The target is a STAS/SEC14 domain-containing protein from Pseudodesulfovibrio.

Target sequence: MNYTACIQPMGTYLKVTVSGTMESLEDLTDFADLLRKLSDEYGLNWALLDERRLRKHFDILDAYNLAEADITAEAAARGVRMACLPHPEDLEFARNIETIMHNRSISYRVFTDQKDAEAWLTR

Starting minibinder sequence: NNLSPAEKKKRDEKIAQAIKAIKTLIAEQVAALEKIEKNGITPETEEEVKRLISLIKLLIEKLKELLAQ

A model of the two together, with the target as the first chain:
Amino acid sequence: MNYTACIQPMGTYLKVTVSGTMESLEDLTDFADLLRKLSDEYGLNWALLDERRLRKHFDILDAYNLAEADITAEAAARGVRMACLPHPEDLEFARNIETIMHNRSISYRVFTDQKDAEAWLTR
Amino acid sequence: NNLSPAEKKKRDEKIAQAIKAIKTLIAEQVAALEKIEKNGITPETEEEVKRLISLIKLLIEKLKELLAQ
Repeated sequence: MNYTACIQPMGTYLKVTVSGTMESLEDLTDFADLLRKLSDEYGLNWALLDERRLRKHFDILDAYNLAEADITAEAAARGVRMACLPHPEDLEFARNIETIMHNRSISYRVFTDQKDAEAWLTR
Repeated sequence: NNLSPAEKKKRDEKIAQAIKAIKTLIAEQVAALEKIEKNGITPETEEEVKRLISLIKLLIEKLKELLAQ
């Protein structure tokens, strides 16, 4: 596992700063489980995912399979909302993930400006 | 690849599932484009059209990879 996460509660949402790499569906699932556990621990369903230092080396099928997974459906049912700040080199890929998630009514949005992300997340 | 018959069957099933998933994703993006076209492309949706086309291209490339296996 080649990523690290630093968690900072921000009142109504969690700021999760992620660095390193995610390379597979296993990494994605592990991260989703971490977010579920943090949501339970802090009692917060909103997260700002600061992934500007994270590279995504998984493919679109990995993202699709995560979007179809039970853990994702359970997150949506809880009212989870995620705002993502992607690495600049992964921006286009992150927006493809956004489209796949949106087609499944999962509240996940990509931003390049942290203030815009926070405004959307807390609206 | 020194796969047993059972391992080869599992690999073939995974590839078939991946192909089906890619086809589903492509169909979803085509349907989204058709909806935008029916409602008329606007400055607000023009960027979305570009994004959907880019995603379809990426999905076609992935499909080619799966079919080459």

All structures and binding changes described here were predicted computationally, and none was confirmed by measurement.

For the binder's L25I variant, predicted affinity declined. On helix 1, L25 had rested against the target's Y64 and I100, whereas isoleucine reached only Y64. Binder A21 and I22 also lost their contacts with target Y64 and L61, although helix 2 gained hydrogen bonds to target N96. Isoleucine branches closer to the backbone, so it may have had the wrong shape to span this hydrophobic patch. The starting design remained the baseline.

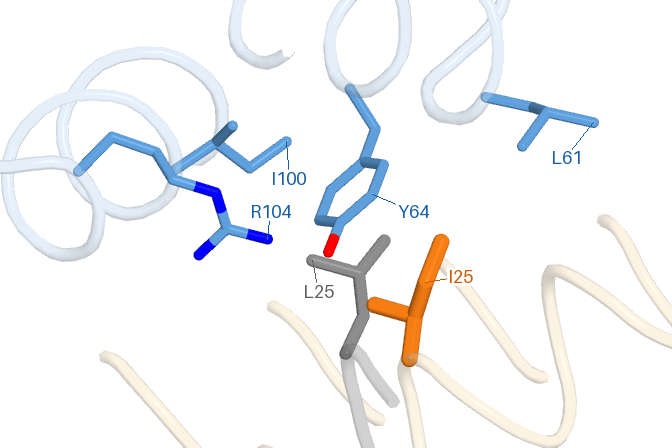
L25I is shown near target L61, Y64, I100 and R104, with the old side chain gray, the new one orange and target residues blue. Only one of the repeated predictions is pictured each time, with dashes for its possible hydrogen bonds; the discussion ignores those that don't recur across predictions.

Together, E28K, L55M, L59H and K62A left the binder's predicted hold far looser than the baseline's. No reliable complex emerged, so only the old contacts offered clues. Binder E28 and K62 had formed salt bridges with target R104 and D59, respectively, while L55 and L59 on helix 2 had covered target I60. Reversing one charge, removing the other and disturbing the hydrophobic center could each have contributed.

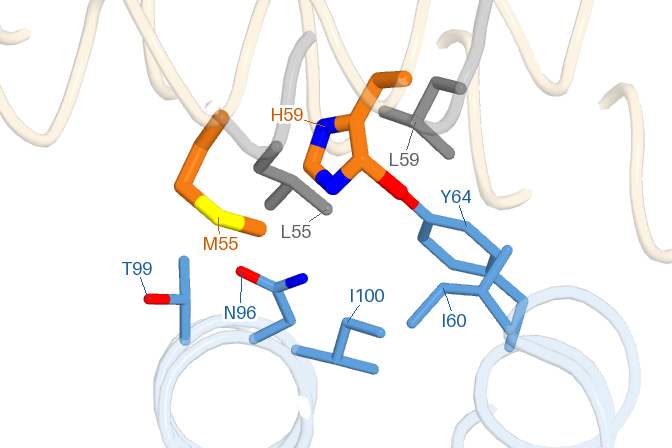
L55M and L59H appear with target I60, Y64, N96, T99 and I100.

The computed effect of I22M, R51D, L55V and L59F on binding was a large reduction, and the binder's placement became uncertain. Its I22 had touched target L61, and its L55 had sat among target I60, N96 and T99. Valine might have underfilled that site while phenylalanine at 59 crowded it, but these effects could not be separated.

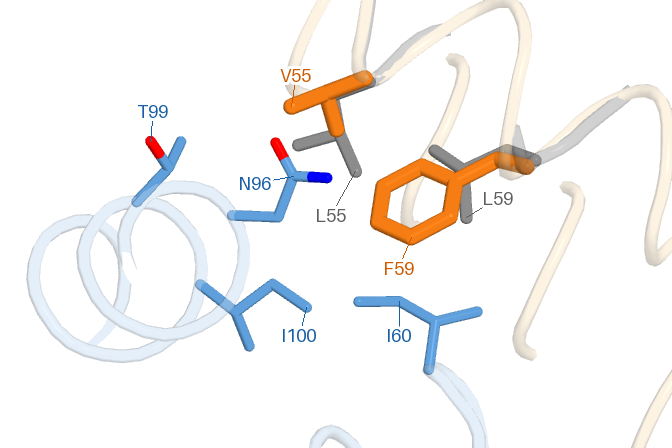
L55V and L59F are laid onto the earlier design's pose beside target I60, N96, T99 and I100.

Per the model, R51V probably left recognition of the target intact. On helix 2, R51 had lain against target R95, bringing positive charges together. Valine kept the contact without the charge, and binder L58 picked up target F93. Relieving the apparent repulsion was evidently not enough to help, and the swap was not kept.

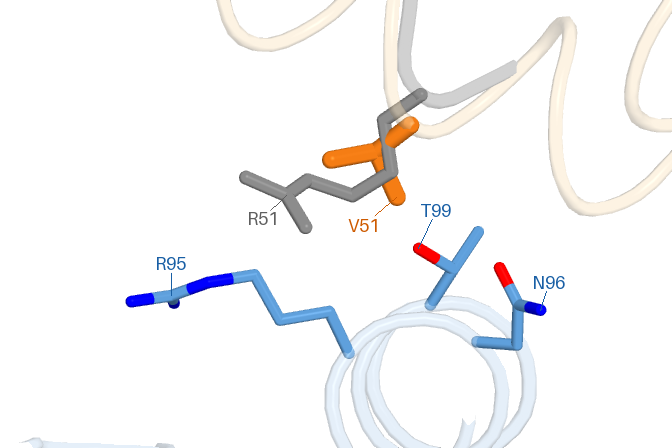
R51V is shown with target R95, N96 and T99.

The next swaps were I22Q, E28D, L52F and L58M, and the modelled hold was far looser, with no dependable binding geometry. Glutamine put a polar group where binder I22 had met target L61, and the shorter aspartate may have struggled to reach target R104. Binder L52 had only grazed target T99, while L58 had leaned on target I60. No single swap could be blamed.

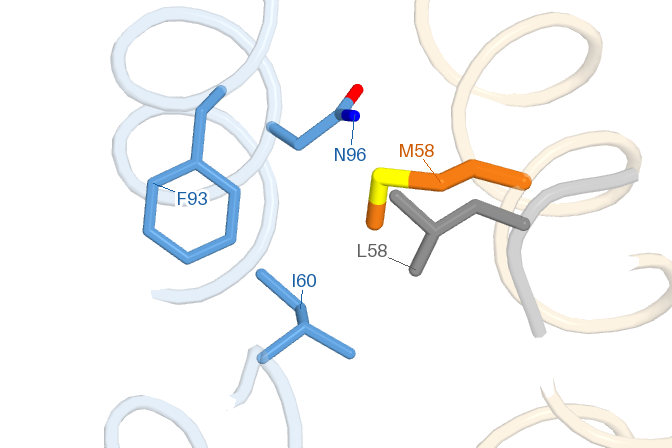
L58M appears beside target I60, F93 and N96.

For the design with A18S, L58H, L59Y and K62P, predicted affinity fell sharply, and the binder could not be placed with confidence. Both replaced leucines had contacted target I60, and binder A18 had touched target L61. Proline at 62 removed the charge that paired with target D59. Lacking a backbone amide hydrogen, it may also have disrupted helix 2.

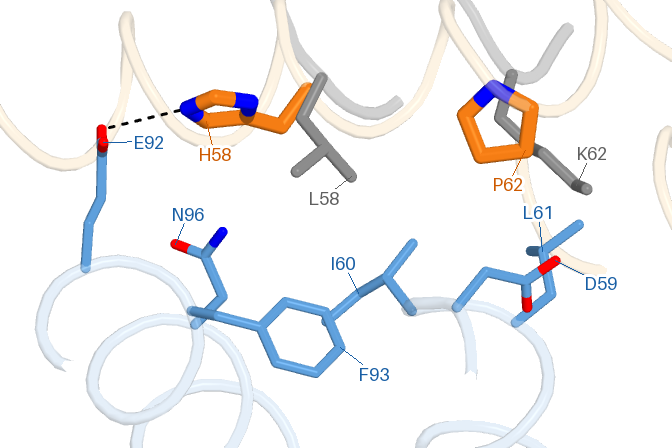
L58H and K62P are shown with target D59, I60, L61, E92, F93 and N96.

I22T, Q29H, L52F and L66R left the expected hold much looser than the baseline's. Binder Q29, L52 and L66 had only skimmed the target, while I22 had made a firmer contact with target L61. Trading that isoleucine for a smaller, more polar threonine was one plausible cost, but without a trustworthy complex the cause stayed open.

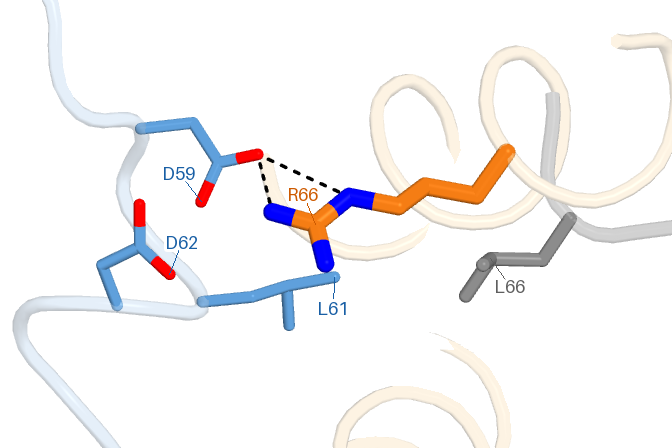
L66R appears near target D59, L61 and D62.

The predicted effect of A21E, E28W, L55E and L66F was a steep reduction in binding, with no convincing arrangement of the two proteins. Binder A21 had faced target Y64, and binder L55 had faced target I60. Glutamate is costly to bury against such surfaces because it must shed water. Tryptophan at 28 also could not supply the salt bridge to target R104. Any of these may have mattered.

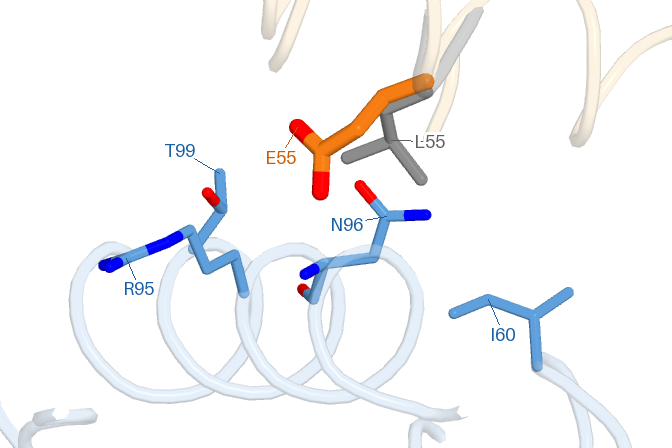
L55E is laid onto the earlier design's pose with target I60, R95, N96 and T99.

Per the model, A21L, R51K, L55Y and L58Y probably impaired recognition severely, leaving the binding mode unresolved. Lysine preserved the positive charge near target R95, while the other swaps added bulk where the binder had met target Y64 and I60. Crowding or burial of the tyrosine hydroxyls could have been responsible, though neither was tested alone.

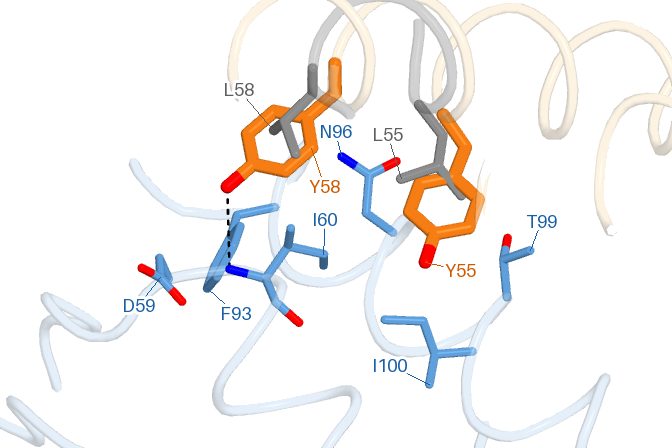
L55Y and L58Y appear with target D59, I60, F93, N96, T99 and I100.

The next swaps were T24I and R51Q, and the predicted hold was tighter. On helix 1, T24 had made no consistent contact, whereas isoleucine brushed target Y64. Glutamine at 51 stayed against target R95 without a like charge. Elsewhere, binder L55 gained contact with target I100 and a backbone hydrogen bond to target N96, and binder L58 reached target F93. Since R51V had been neutral, charge removal alone seemed an unlikely explanation, and neither swap could take sole credit. Both entered the new baseline.

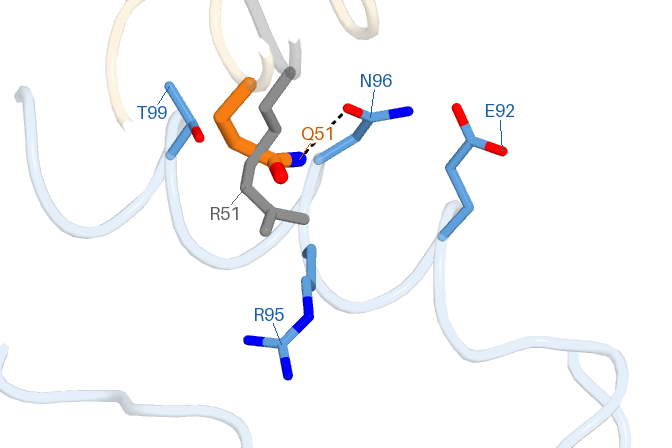
R51Q is shown beside target E92, R95, N96 and T99.

For the L58Q variant of this baseline, computed affinity declined. Binder L58 had nestled against target I60, F93 and N96. Glutamine still touched I60 and F93 and formed a hydrogen bond to N96. In this setting, the bond may not have repaid the cost of placing an amide beside hydrophobic residues. The baseline stayed unchanged.

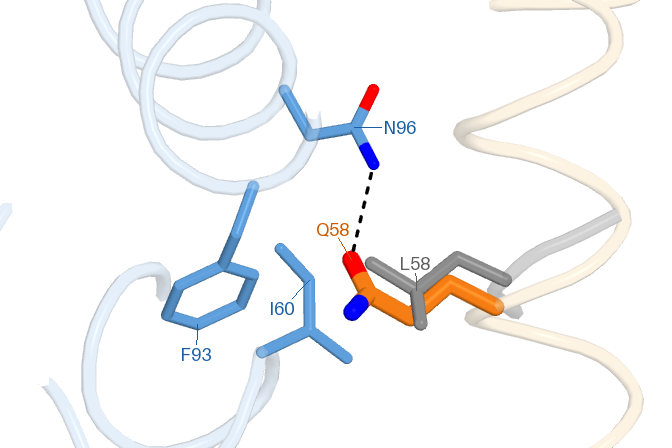
L58Q appears with target I60, F93 and N96.

A18M and L66W left the modelled hold far looser. Both binder positions had scarcely reached target L61. The larger side chains pressed against it, and tryptophan also met target D59. The binder shifted, gaining a salt bridge from its K14 to target D59, but its I22 lost target L61, its L25 lost target I100 and its S54 lost a hydrogen bond to target E92. Bulk at the edge seemed to have displaced more useful contacts.

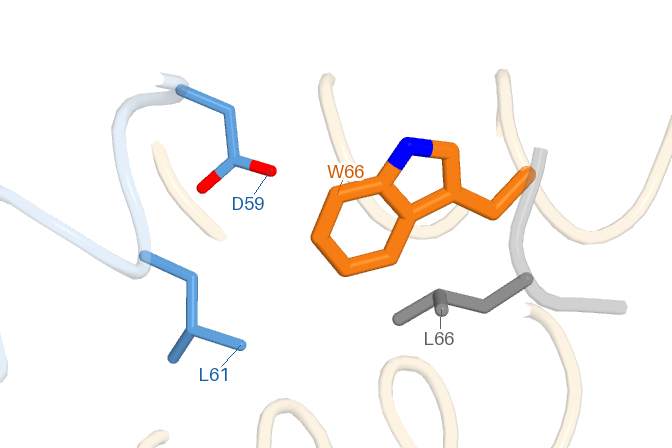
L66W is shown next to target D59 and L61.

The predicted effect of L58S, judged against the baseline, was a reduction in binding. Where leucine had fitted against target I60, F93 and N96, serine only grazed I60 and N96. It was probably too short to fill the space or make a useful polar contact in exchange.

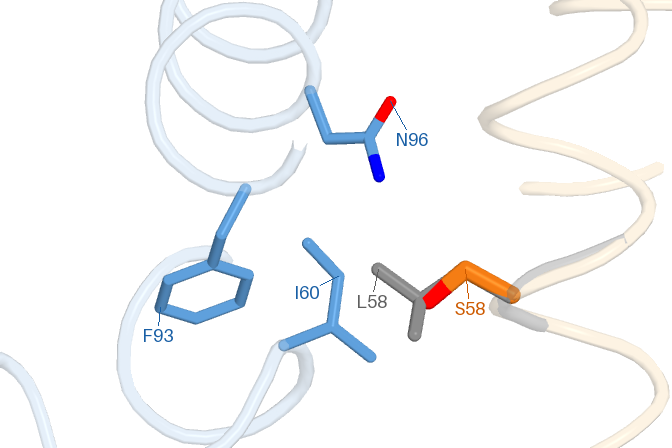
L58S appears beside target I60, F93 and N96.

Per the model, A18V, L25R, Q51M and L59V probably impaired recognition greatly, and the binder docked differently. Its residue 25 left target Y64 and I100 to form salt bridges with target D59 and D62. Its residue 51 moved from target R95 to the site L55 had occupied, while V18 and V59 made no lasting contact. The new salt bridges thus belonged to a rearranged interface that fared much worse overall.

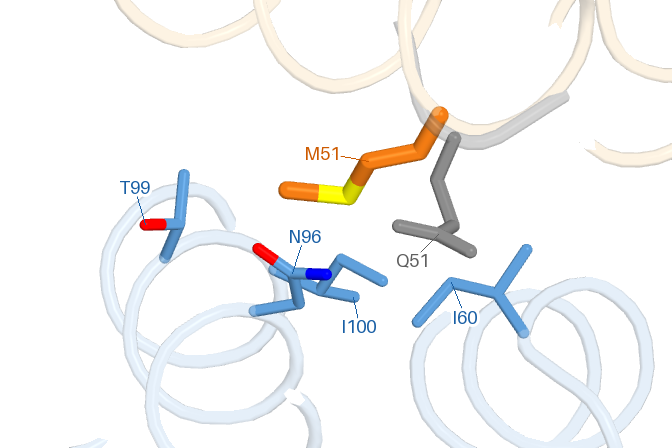
Q51M is shown with target I60, N96, T99 and I100, with the old binder laid onto the new pose.

The next swap was L55R, and the expected hold was far looser. Binder L55 had sat among target I60, N96, T99 and I100, and with arginine there, no credible complex formed. That one swap could do this marked position 55 as an anchor, probably because its largely nonpolar site could not accommodate a buried charge.

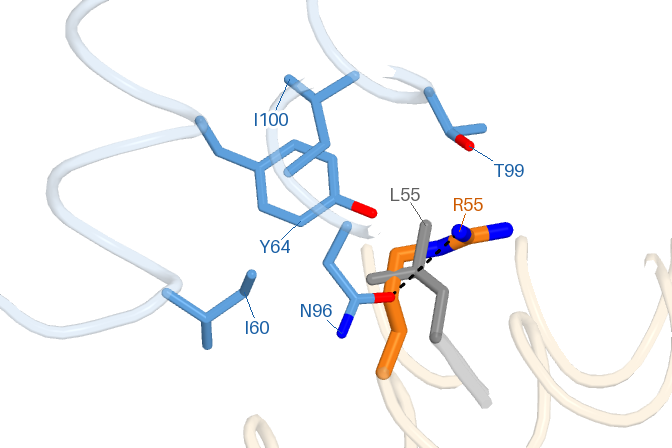
L55R appears with target I60, Y64, N96, T99 and I100.

For the L55F variant, predicted affinity improved. Phenylalanine met the same target residues as leucine: I60, N96, T99 and I100. The backbone hydrogen bond to N96 disappeared, and binder L58 drew away from target F93 and N96, so the contacts alone did not explain the gain. The larger nonpolar ring may simply have filled the site better. L55F joined T24I and R51Q in the baseline.

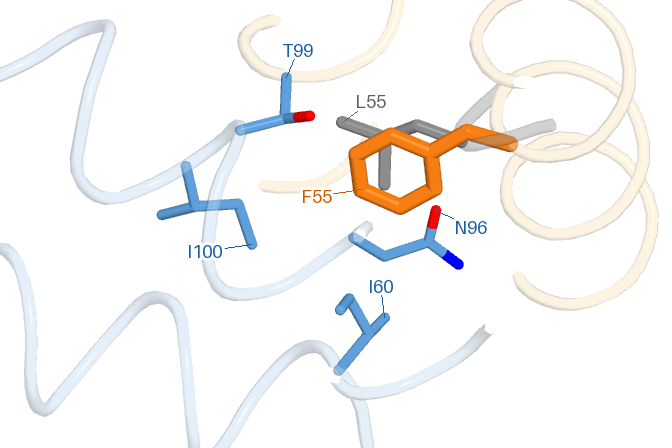
L55F is shown among target I60, N96, T99 and I100.

E28K and L58E left the computed hold far looser than this baseline's, with no well-defined complex. Binder E28 had formed a hydrogen bond to target N103 and a salt bridge to target R104, which lysine would be expected to repel. Glutamate at 58 put a charge where leucine had touched target I60. Either swap, or both, could have caused the loss.

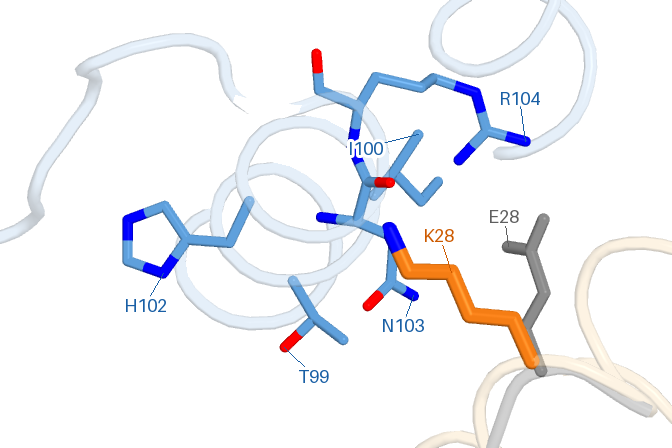
E28K is laid onto the earlier design's pose near target T99, I100, H102, N103 and R104.

The modelled effect of A18R and F55H was a large reduction in binding, and the binder's position was again uncertain. Histidine is smaller and more polar than phenylalanine and may have suited the site between target I60 and I100 poorly. However, arginine also added bulk and charge where binder A18 had brushed target L61, so the blame could not be assigned.

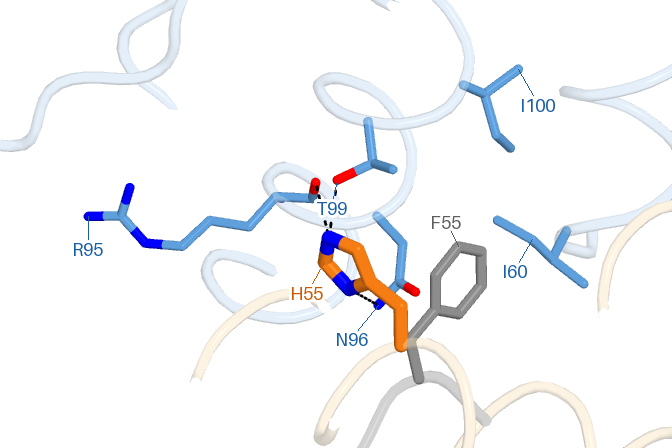
F55H appears with target I60, R95, N96, T99 and I100.

Per the model, A18G, A32N, L58Q and K62R probably enhanced recognition of the target. On helix 1, glycine at 18 kept only a light touch on target L61, while N32 formed a hydrogen bond to target N103 from a previously unengaged position. On helix 2, Q58 exchanged leucine's contact with target I60 for hydrogen bonds to target E92 and N96. Binder R62 kept the salt bridge to target D59 and lay against that residue instead of target L61.

L58Q had been unfavorable alone, when position 55 was still leucine. Beside F55 its amide may have found a more polar setting, or the accompanying swaps may have outweighed its cost. All four were carried forward.

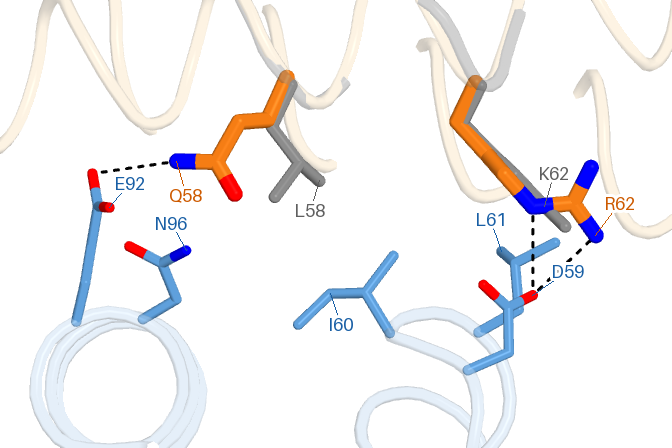
K62R and L58Q are shown with target D59, I60, L61, E92 and N96.

This design was the best overall and was predicted to bind far better than the start. It carried A18G, T24I, A32N, R51Q, L55F, L58Q and K62R.

Final sequence: NNLSPAEKKKRDEKIAQGIKAIKILIAEQVANLEKIEKNGITPETEEEVKQLISFIKQLIERLKELLAQ

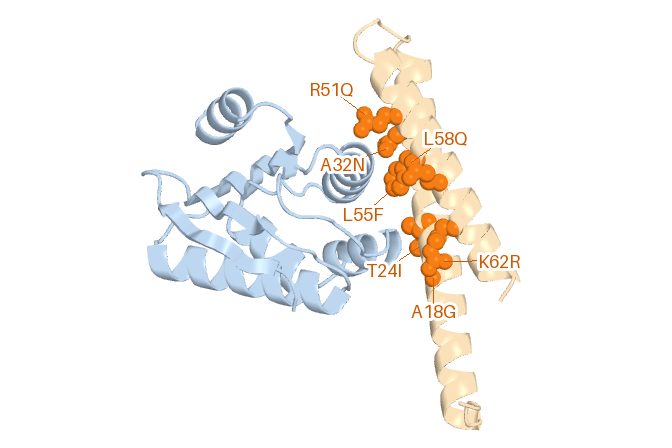
The whole final complex is shown with the target pale blue, the binder pale orange and side chains that differ from the start as orange spheres.

Against this target, the predictions favored a hydrophobic center bordered by matched polar groups. Binder position 55 needed a large nonpolar side chain for target I60, N96, T99 and I100, with phenylalanine preferred to leucine. On helix 1, a small A21 met target Y64, I22 met target L61, and L25 spanned target Y64 and I100, where leucine did better than isoleucine.

Around that center, the favored design paired an acidic residue at binder position 28 with target R104 and a basic one at 62 with target D59. Hydrogen bonds ran from binder N32 to target N103, from binder S54 to target E92, and from binder Q58 to target E92 and N96, although their individual worth was not established. Position 58 appeared to depend on its surroundings: leucine beat glutamine and serine in single swaps, and glutamine was kept only in combination. Position 51 tolerated neutral side chains beside target R95.

The predictions argued most clearly against arginine at binder position 55. Less directly, through designs with several swaps, they discouraged other charged or polar groups in the hydrophobic center, loss of the charge pairs at 28 and 62, proline within helix 2, and added bulk at 18 and 66.